Q: The target is bacterial large ribosomal subunit protein uL24: MRVKKGDTVVVIAGKDKGKKGSVVKVFPKANRVLVEGVNVITKHQKPSAMNPQGGIINKEAPVHISNVMPLDPETGKGTRVRTEMKDGKKVRVAVKSGKEI

The starting minibinder is: SIVSELRRLKREKKIEIDYLESRIKILEKKLKKADPNDEKRKEQLSKEIDIHYLEIVELEEEIEKLEKLEKEQ

Co-folded model of the target and the binder:
Amino acid sequence: MRVKKGDTVVVIAGKDKGKKGSVVKVFPKANRVLVEGVNVITKHQKPSAMNPQGGIINKEAPVHISNVMPLDPETGKGTRVRTEMKDGKKVRVAVKSGKEI
Amino acid sequence: SIVSELRRLKREKKIEIDYLESRIKILEKKLKKADPNDEKRKEQLSKEIDIHYLEIVELEEEIEKLEKLEKEQ
């Protein structure tokens, strides 16, 4: 998956376009990522034995990977990434800067 | 036993995740086929999909907690 946990990404489409955040979790099967501060939705939490009051909460929902790009740490902008060999192992680098992500 | 009860709870949550994933696939097909100019319907479908994914995230967190407890037994 071209985005992984710990990456900083920028949202490139939709209601959160322009927002930046860290990837908290990836969902490879669904091609979605959970990004801090992105795609916050309001959910009604049902009453339960542990929380009999319930209530309305705001939580980040995972977004489709097509709506984000990895952030180039040198330029501060969204970037494509490519795989390079460094010290005999594959690394991910920003296309324009060549900086490892 | 405690271990068998933990495994039963994990199985129930995995079944619920599978159900939610099936519902998401149906909703995604509906969203793809929706009238491009019907913004209210597209927004409603997208919101429902997002809510289902949030439920999956919560279930996966619960499963991880149950797995830790099972290994501590």

A: Every structure and outcome here is computed, not measured.

Q: The first round swaps binder Asp50 to Thr. The aspartate salt-bridges target Arg32, hydrogen-bonds to Asn39 and touches Ile41 and Ala61. Is the variant a worse binder?

A: Yes, it is predicted to be worse, with no reliable placement on the target. Neutral threonine probably cannot replace the charge pairing.

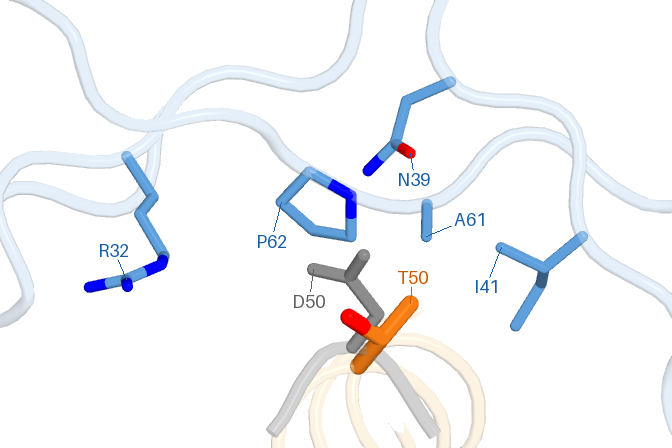
Asp50 to Thr, old side chain gray and new orange, with target Arg32 and Asn39 in blue. Only one of the repeated predictions is pictured each time, with dashes for its possible hydrogen bonds; the text goes by what most predictions agree on, which may be fewer bonds.

Q: Binder Glu58 salt-bridges target Lys43. Is Glu58 to Leu harmful or helpful?

A: Helpful, the prediction says, so this becomes the parent, the design that further swaps build on. Leucine rests against target Ile57 and Lys59, though binder Asp50 leaves target Ile41. Nonpolar packing seems worth more here than the salt bridge.

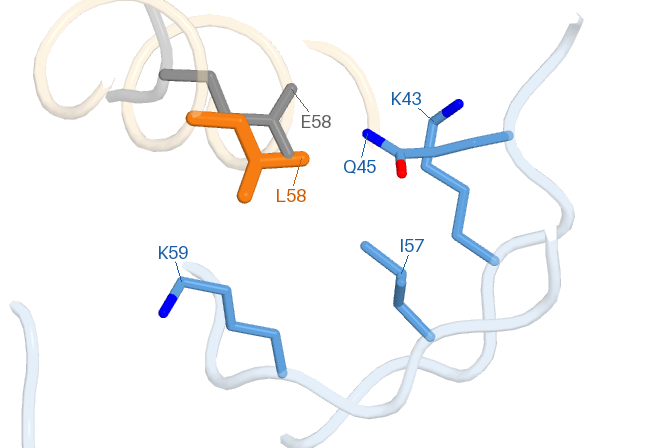
Glu58 to Leu, with target Lys43, Ile57 and Lys59.

Q: Next come Asp50 to Val, Ile51 to Gln, Tyr53 to Val and Leu58 to Trp. The old residues' target partners include Arg32, Ile41, Pro62 and Ile57, respectively. Would this help or hurt?

A: Hurt, badly, in the model. No dependable bound structure emerges. Losing the aspartate may contribute, but no swap is isolated.

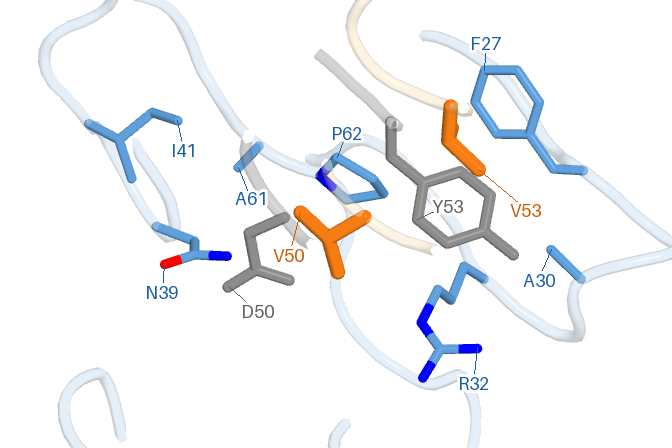
Asp50 to Val and Tyr53 to Val, with target Arg32, Asn39 and Pro62.

Q: I only have budget for improvements. Does Glu55 to Tyr qualify? The glutamate lies against target Lys43 and salt-bridges it.

A: It doesn't; predicted binding goes down. Tyrosine still touches that lysine but lacks the charge, which probably matters.

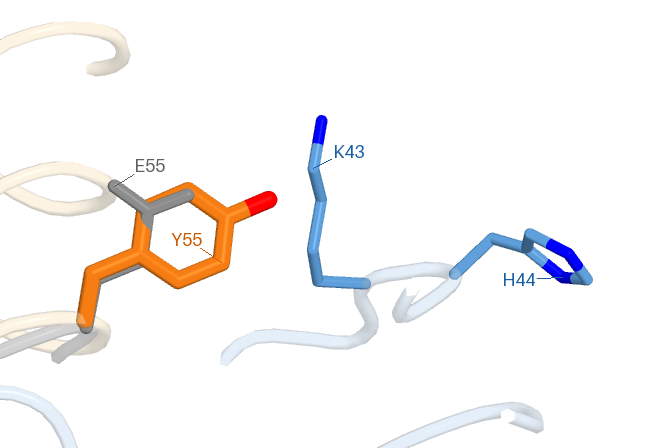
Glu55 to Tyr, with target Lys43 and His44.

Q: Does Glu55 to Trp, replacing the same salt bridge, retain less affinity than the parent?

A: Yes, it is expected to retain less. Tryptophan meets target Gln45 and Met50 instead, apparently a poor trade for the charge pair.

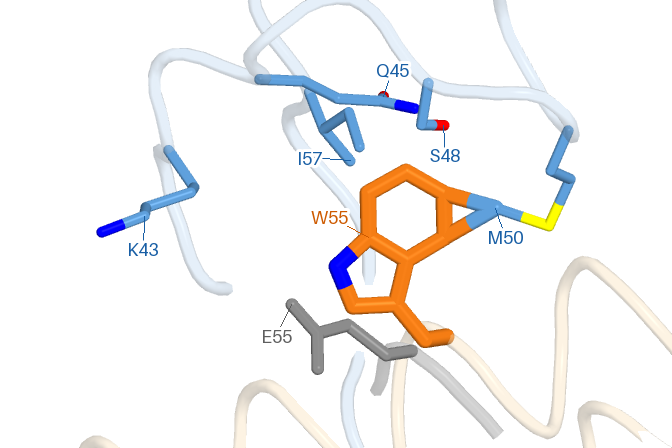
Glu55 to Trp, with target Lys43, Gln45 and Met50.

Q: Binder Tyr53 touches target Ala30, Arg32 and Pro62, while binder Leu54 touches target Ile41, Lys43 and Lys59. Is Tyr53 to Trp with Leu54 to Asp worse?

A: Yes, it is modelled as worse, and its placement is uncertain. Burying a charge beside target Ile41 could be costly, as could the larger ring.

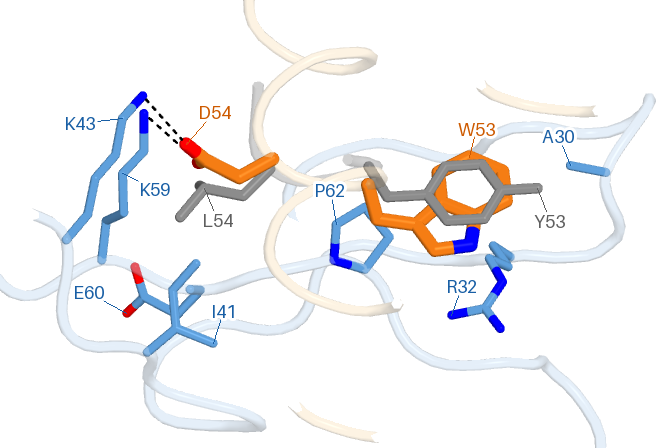
Leu54 to Asp and Tyr53 to Trp, with target Arg32, Ile41 and Lys59.

Q: Is Leu54 to Ala with Glu60 to Gln harmful or helpful? It trims that same leucine and removes a salt bridge to target Lys25.

A: Helpful, by prediction, and both swaps enter the parent. Alanine still touches target Ile41 and Lys59, and glutamine hydrogen-bonds to target Lys25. Binder Asp50 regains target Ile41, while binder Val57 trades target Pro62 for Leu34 and Lys59. A smaller side chain may let the helix settle better, though either swap could be responsible.

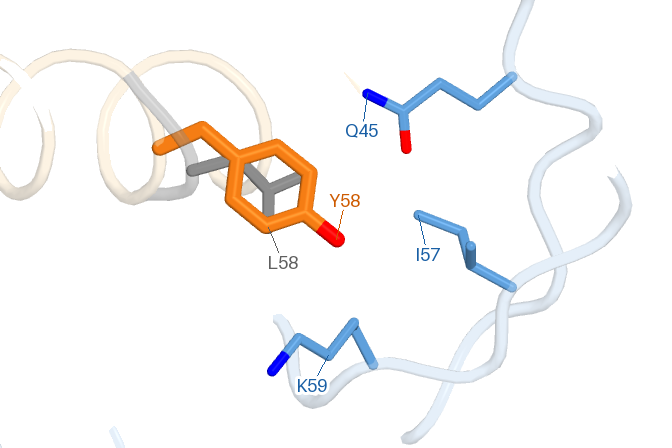
Leu58 to Tyr, a separate swap, with target Gln45, Ile57 and Lys59.



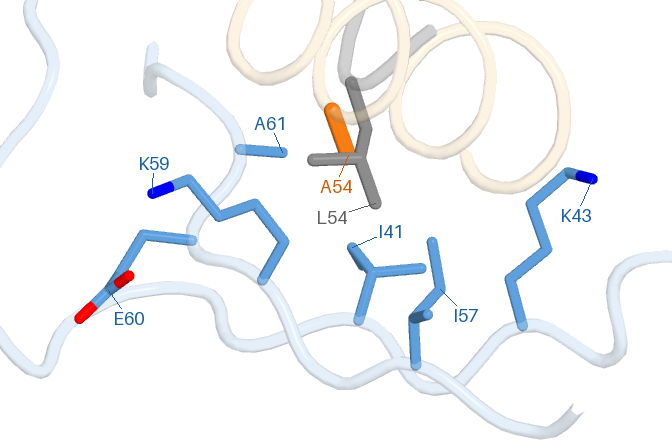
Leu54 to Ala, with target Ile41, Lys43 and Lys59.

Q: And the round just before that pair, Leu58 to Tyr, made on the earlier parent where leucine touches target Ile57 and Lys59: would it help or hurt?

A: Hurt, as computed, so Leu58 stays. The variant has no trustworthy placement; the ring may be too bulky for this spot.

Q: Do Ala54 to Ser, Glu55 to Asp, Ile56 to Met and Glu64 to Tyr together earn my budget? In the parent carrying Ala54 and Gln60, the alanine touches target Ile41 and Lys59, Glu64 salt-bridges target Lys25, and Glu55 and Ile56 lack stable contacts.

A: They don't; predicted binding falls sharply, leaving no reliable complex. Added polarity at 54 or the lost salt bridge might contribute.

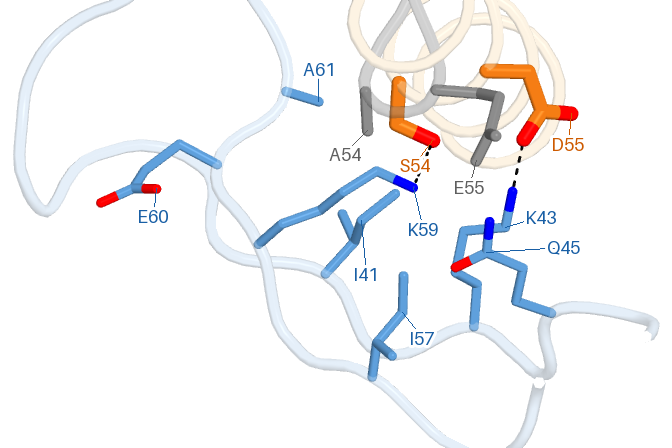
Ala54 to Ser and Glu55 to Asp, with target Ile41, Lys43 and Lys59.

Q: Binder Glu61 salt-bridges target Lys59. Does Glu61 to Gln retain less affinity?

A: Yes, far less is predicted, and the binder's position becomes uncertain. Glutamine is nearly the same size, so the negative charge is probably what counts.

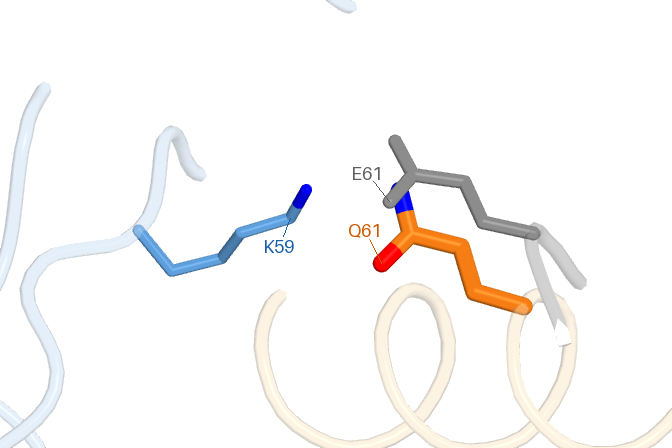
Glu61 to Gln, with target Lys59.

Q: Is Glu62 to Lys with Glu64 to Trp worse than the parent? Binder Glu62 has no lasting contact, while Glu64 pairs with target Lys25.

A: Yes, it is computed to be worse. Neither new residue holds onto the target. The lost bridge may matter, as may adding positive charge near a lysine-rich surface.

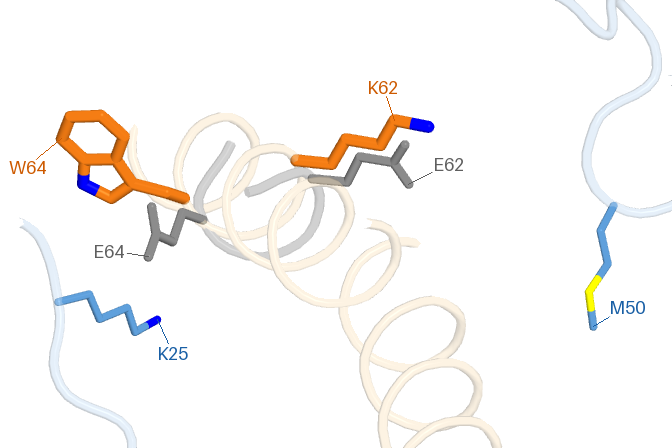
Glu64 to Trp and Glu62 to Lys, with target Lys25 and Met50.

Q: Binder Ile51 only grazes target Ile41. Is Ile51 to Tyr harmful or helpful?

A: Helpful, the model suggests, and it joins the parent. Tyrosine lies against target Ile41 and Lys43, although binder Asp50 loses its contact with that isoleucine. The ring probably covers surface the shorter side chain cannot reach.

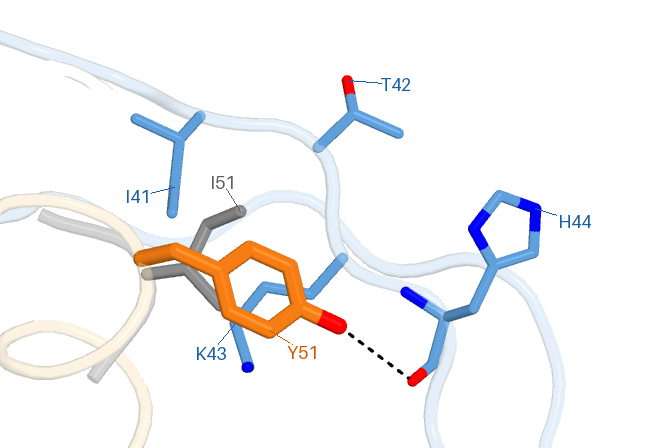
Ile51 to Tyr, with target Ile41, Lys43 and His44.

Q: Would Leu58 to Asp, Glu61 to Met, Glu62 to Thr and Glu64 to Asp help or hurt? The leucine now touches target Lys43, Ile57 and Lys59; the glutamates meet target Lys59, Met50 and Lys25, respectively.

A: Hurt, by a wide predicted margin. Binder Asp58 salt-bridges target Lys43 and Lys59, but binder Met61 and Thr62 make no stable contact. Binder Asp64 only brushes target Lys25, and binder Gln60 loses its hydrogen bond. The new bridges apparently cannot repay these losses.

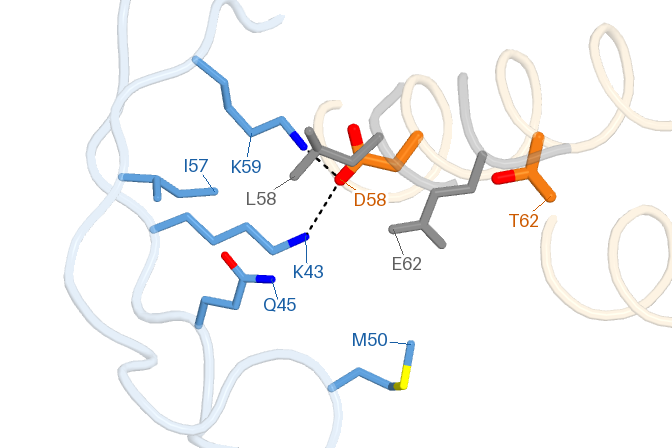
Leu58 to Asp and Glu62 to Thr, with target Lys43, Met50 and Lys59.

Q: Does Asp50 to Glu with Glu61 to Met qualify as an improvement? The aspartate engages target Arg32, Asn39 and Ala61, and the glutamate pairs with target Lys59.

A: It doesn't; modelled binding drops steeply, without a dependable placement. Losing the charge at 61 could suffice, so the longer acid's effect at 50 remains unknown.

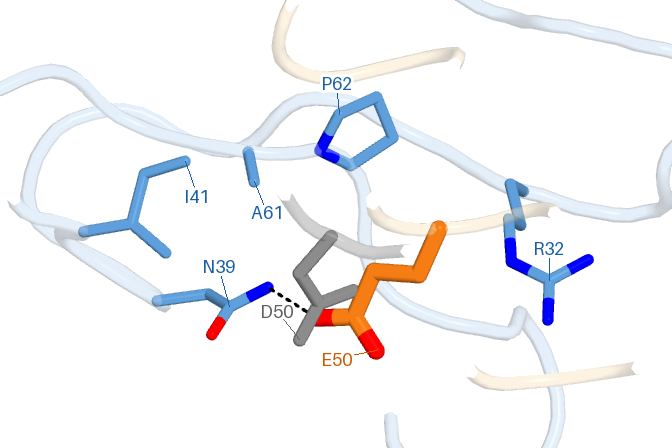
Asp50 to Glu, with target Arg32, Asn39 and Ala61.

Q: Consider Lys13 to Trp, Asp50 to Thr, Ala54 to Asp and Glu55 to Tyr. The lysine grazes target Met50, the alanine touches target Ile41 and Lys59, and the acids bridge to target Arg32 and Lys43. Is less affinity retained?

A: Yes, much less is expected, and no credible complex emerges. The swaps at 50 and 55 each hurt alone in earlier parents, so they probably contribute.

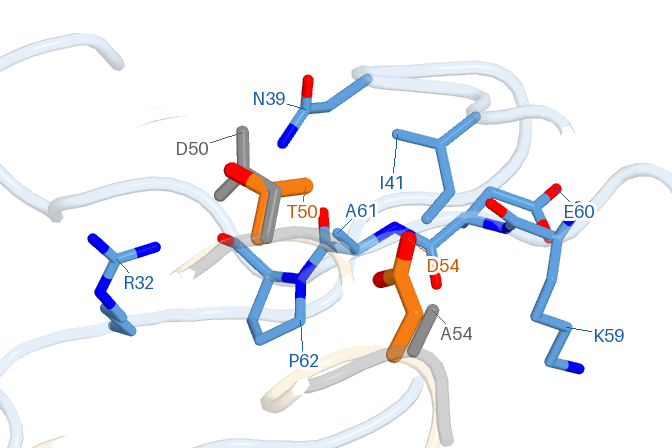
Ala54 to Asp and Asp50 to Thr, laid onto the parent's pose, with target Arg32, Ile41 and Lys59.

Q: Is the variant with Lys13 to Ala, Asn37 to Lys, Lys65 to Met and Lys68 to Arg worse? Of these, only Lys13 reaches the target, faintly, at Met50.

A: No, it is predicted to be better, and all four are kept. Only Met65 makes steady contact, against target Ala49 and Met50. Binder Glu61 also gains target Met50, binder Leu58 gains target Gln45, and packing against target Lys43 passes from binder Glu55 and Leu58 to Ala54. The added nonpolar contact is a plausible cause, but is not isolated.

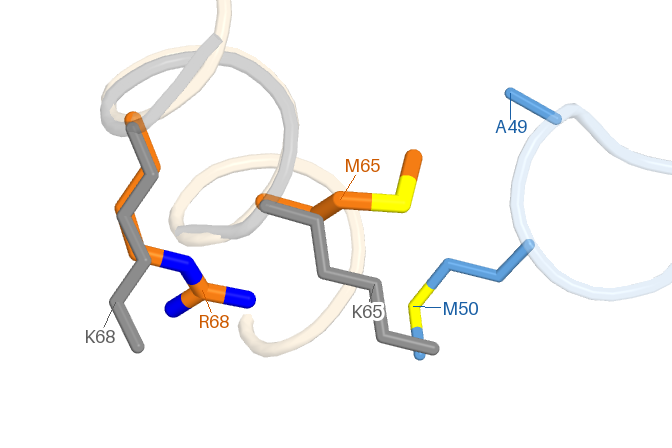
Lys65 to Met and Lys68 to Arg, with target Ala49 and Met50.

Q: Which design is best overall?

A: That one, predicted to bind far better than the start, with a confidently modelled interface: SIVSELRRLKREAKIEIDYLESRIKILEKKLKKADPKDEKRKEQLSKEIDYHYAEIVLLQEEIEMLERLEKEQ

It carries Ala13, Lys37, Tyr51, Ala54, Leu58, Gln60, Met65 and Arg68.

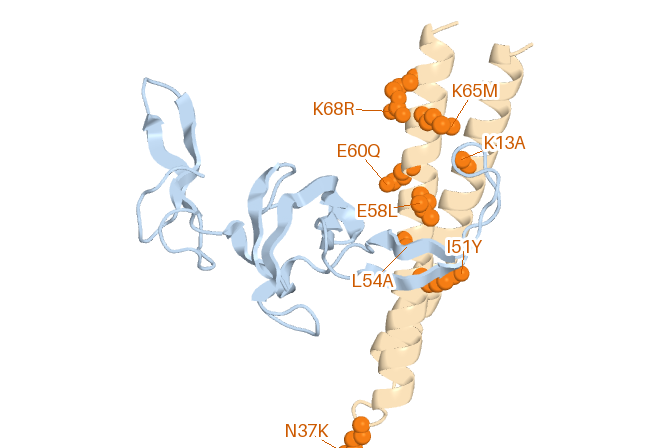
The final complex, target pale blue and binder pale orange, with changed side chains as orange spheres.

Q: What does this target want from a binder?

A: The predictions favor acids surrounding nonpolar contacts along the binder's second helix. Binder Asp50, Glu55 and Glu61 pair with target Arg32, Lys43 and Lys59, respectively, each supported by single swaps. Binder Glu64 and Gln60 engage target Lys25, on less direct evidence.

For packing, they favor leucine at 58 against target Ile57 and Lys59, and tyrosine at 51, which covers target Ile41 and Lys43 and finally hydrogen-bonds to the backbone of target His44. Binder Tyr53 and Val57 remain in contact, while a small Ala54 and a nonpolar Met65 look useful, though both arrive with other swaps. The predictions disfavor neutralizing 50 or 61 and placing aromatic rings at 55 or 58; polar residues at 54 also fare poorly, but appear only in combinations.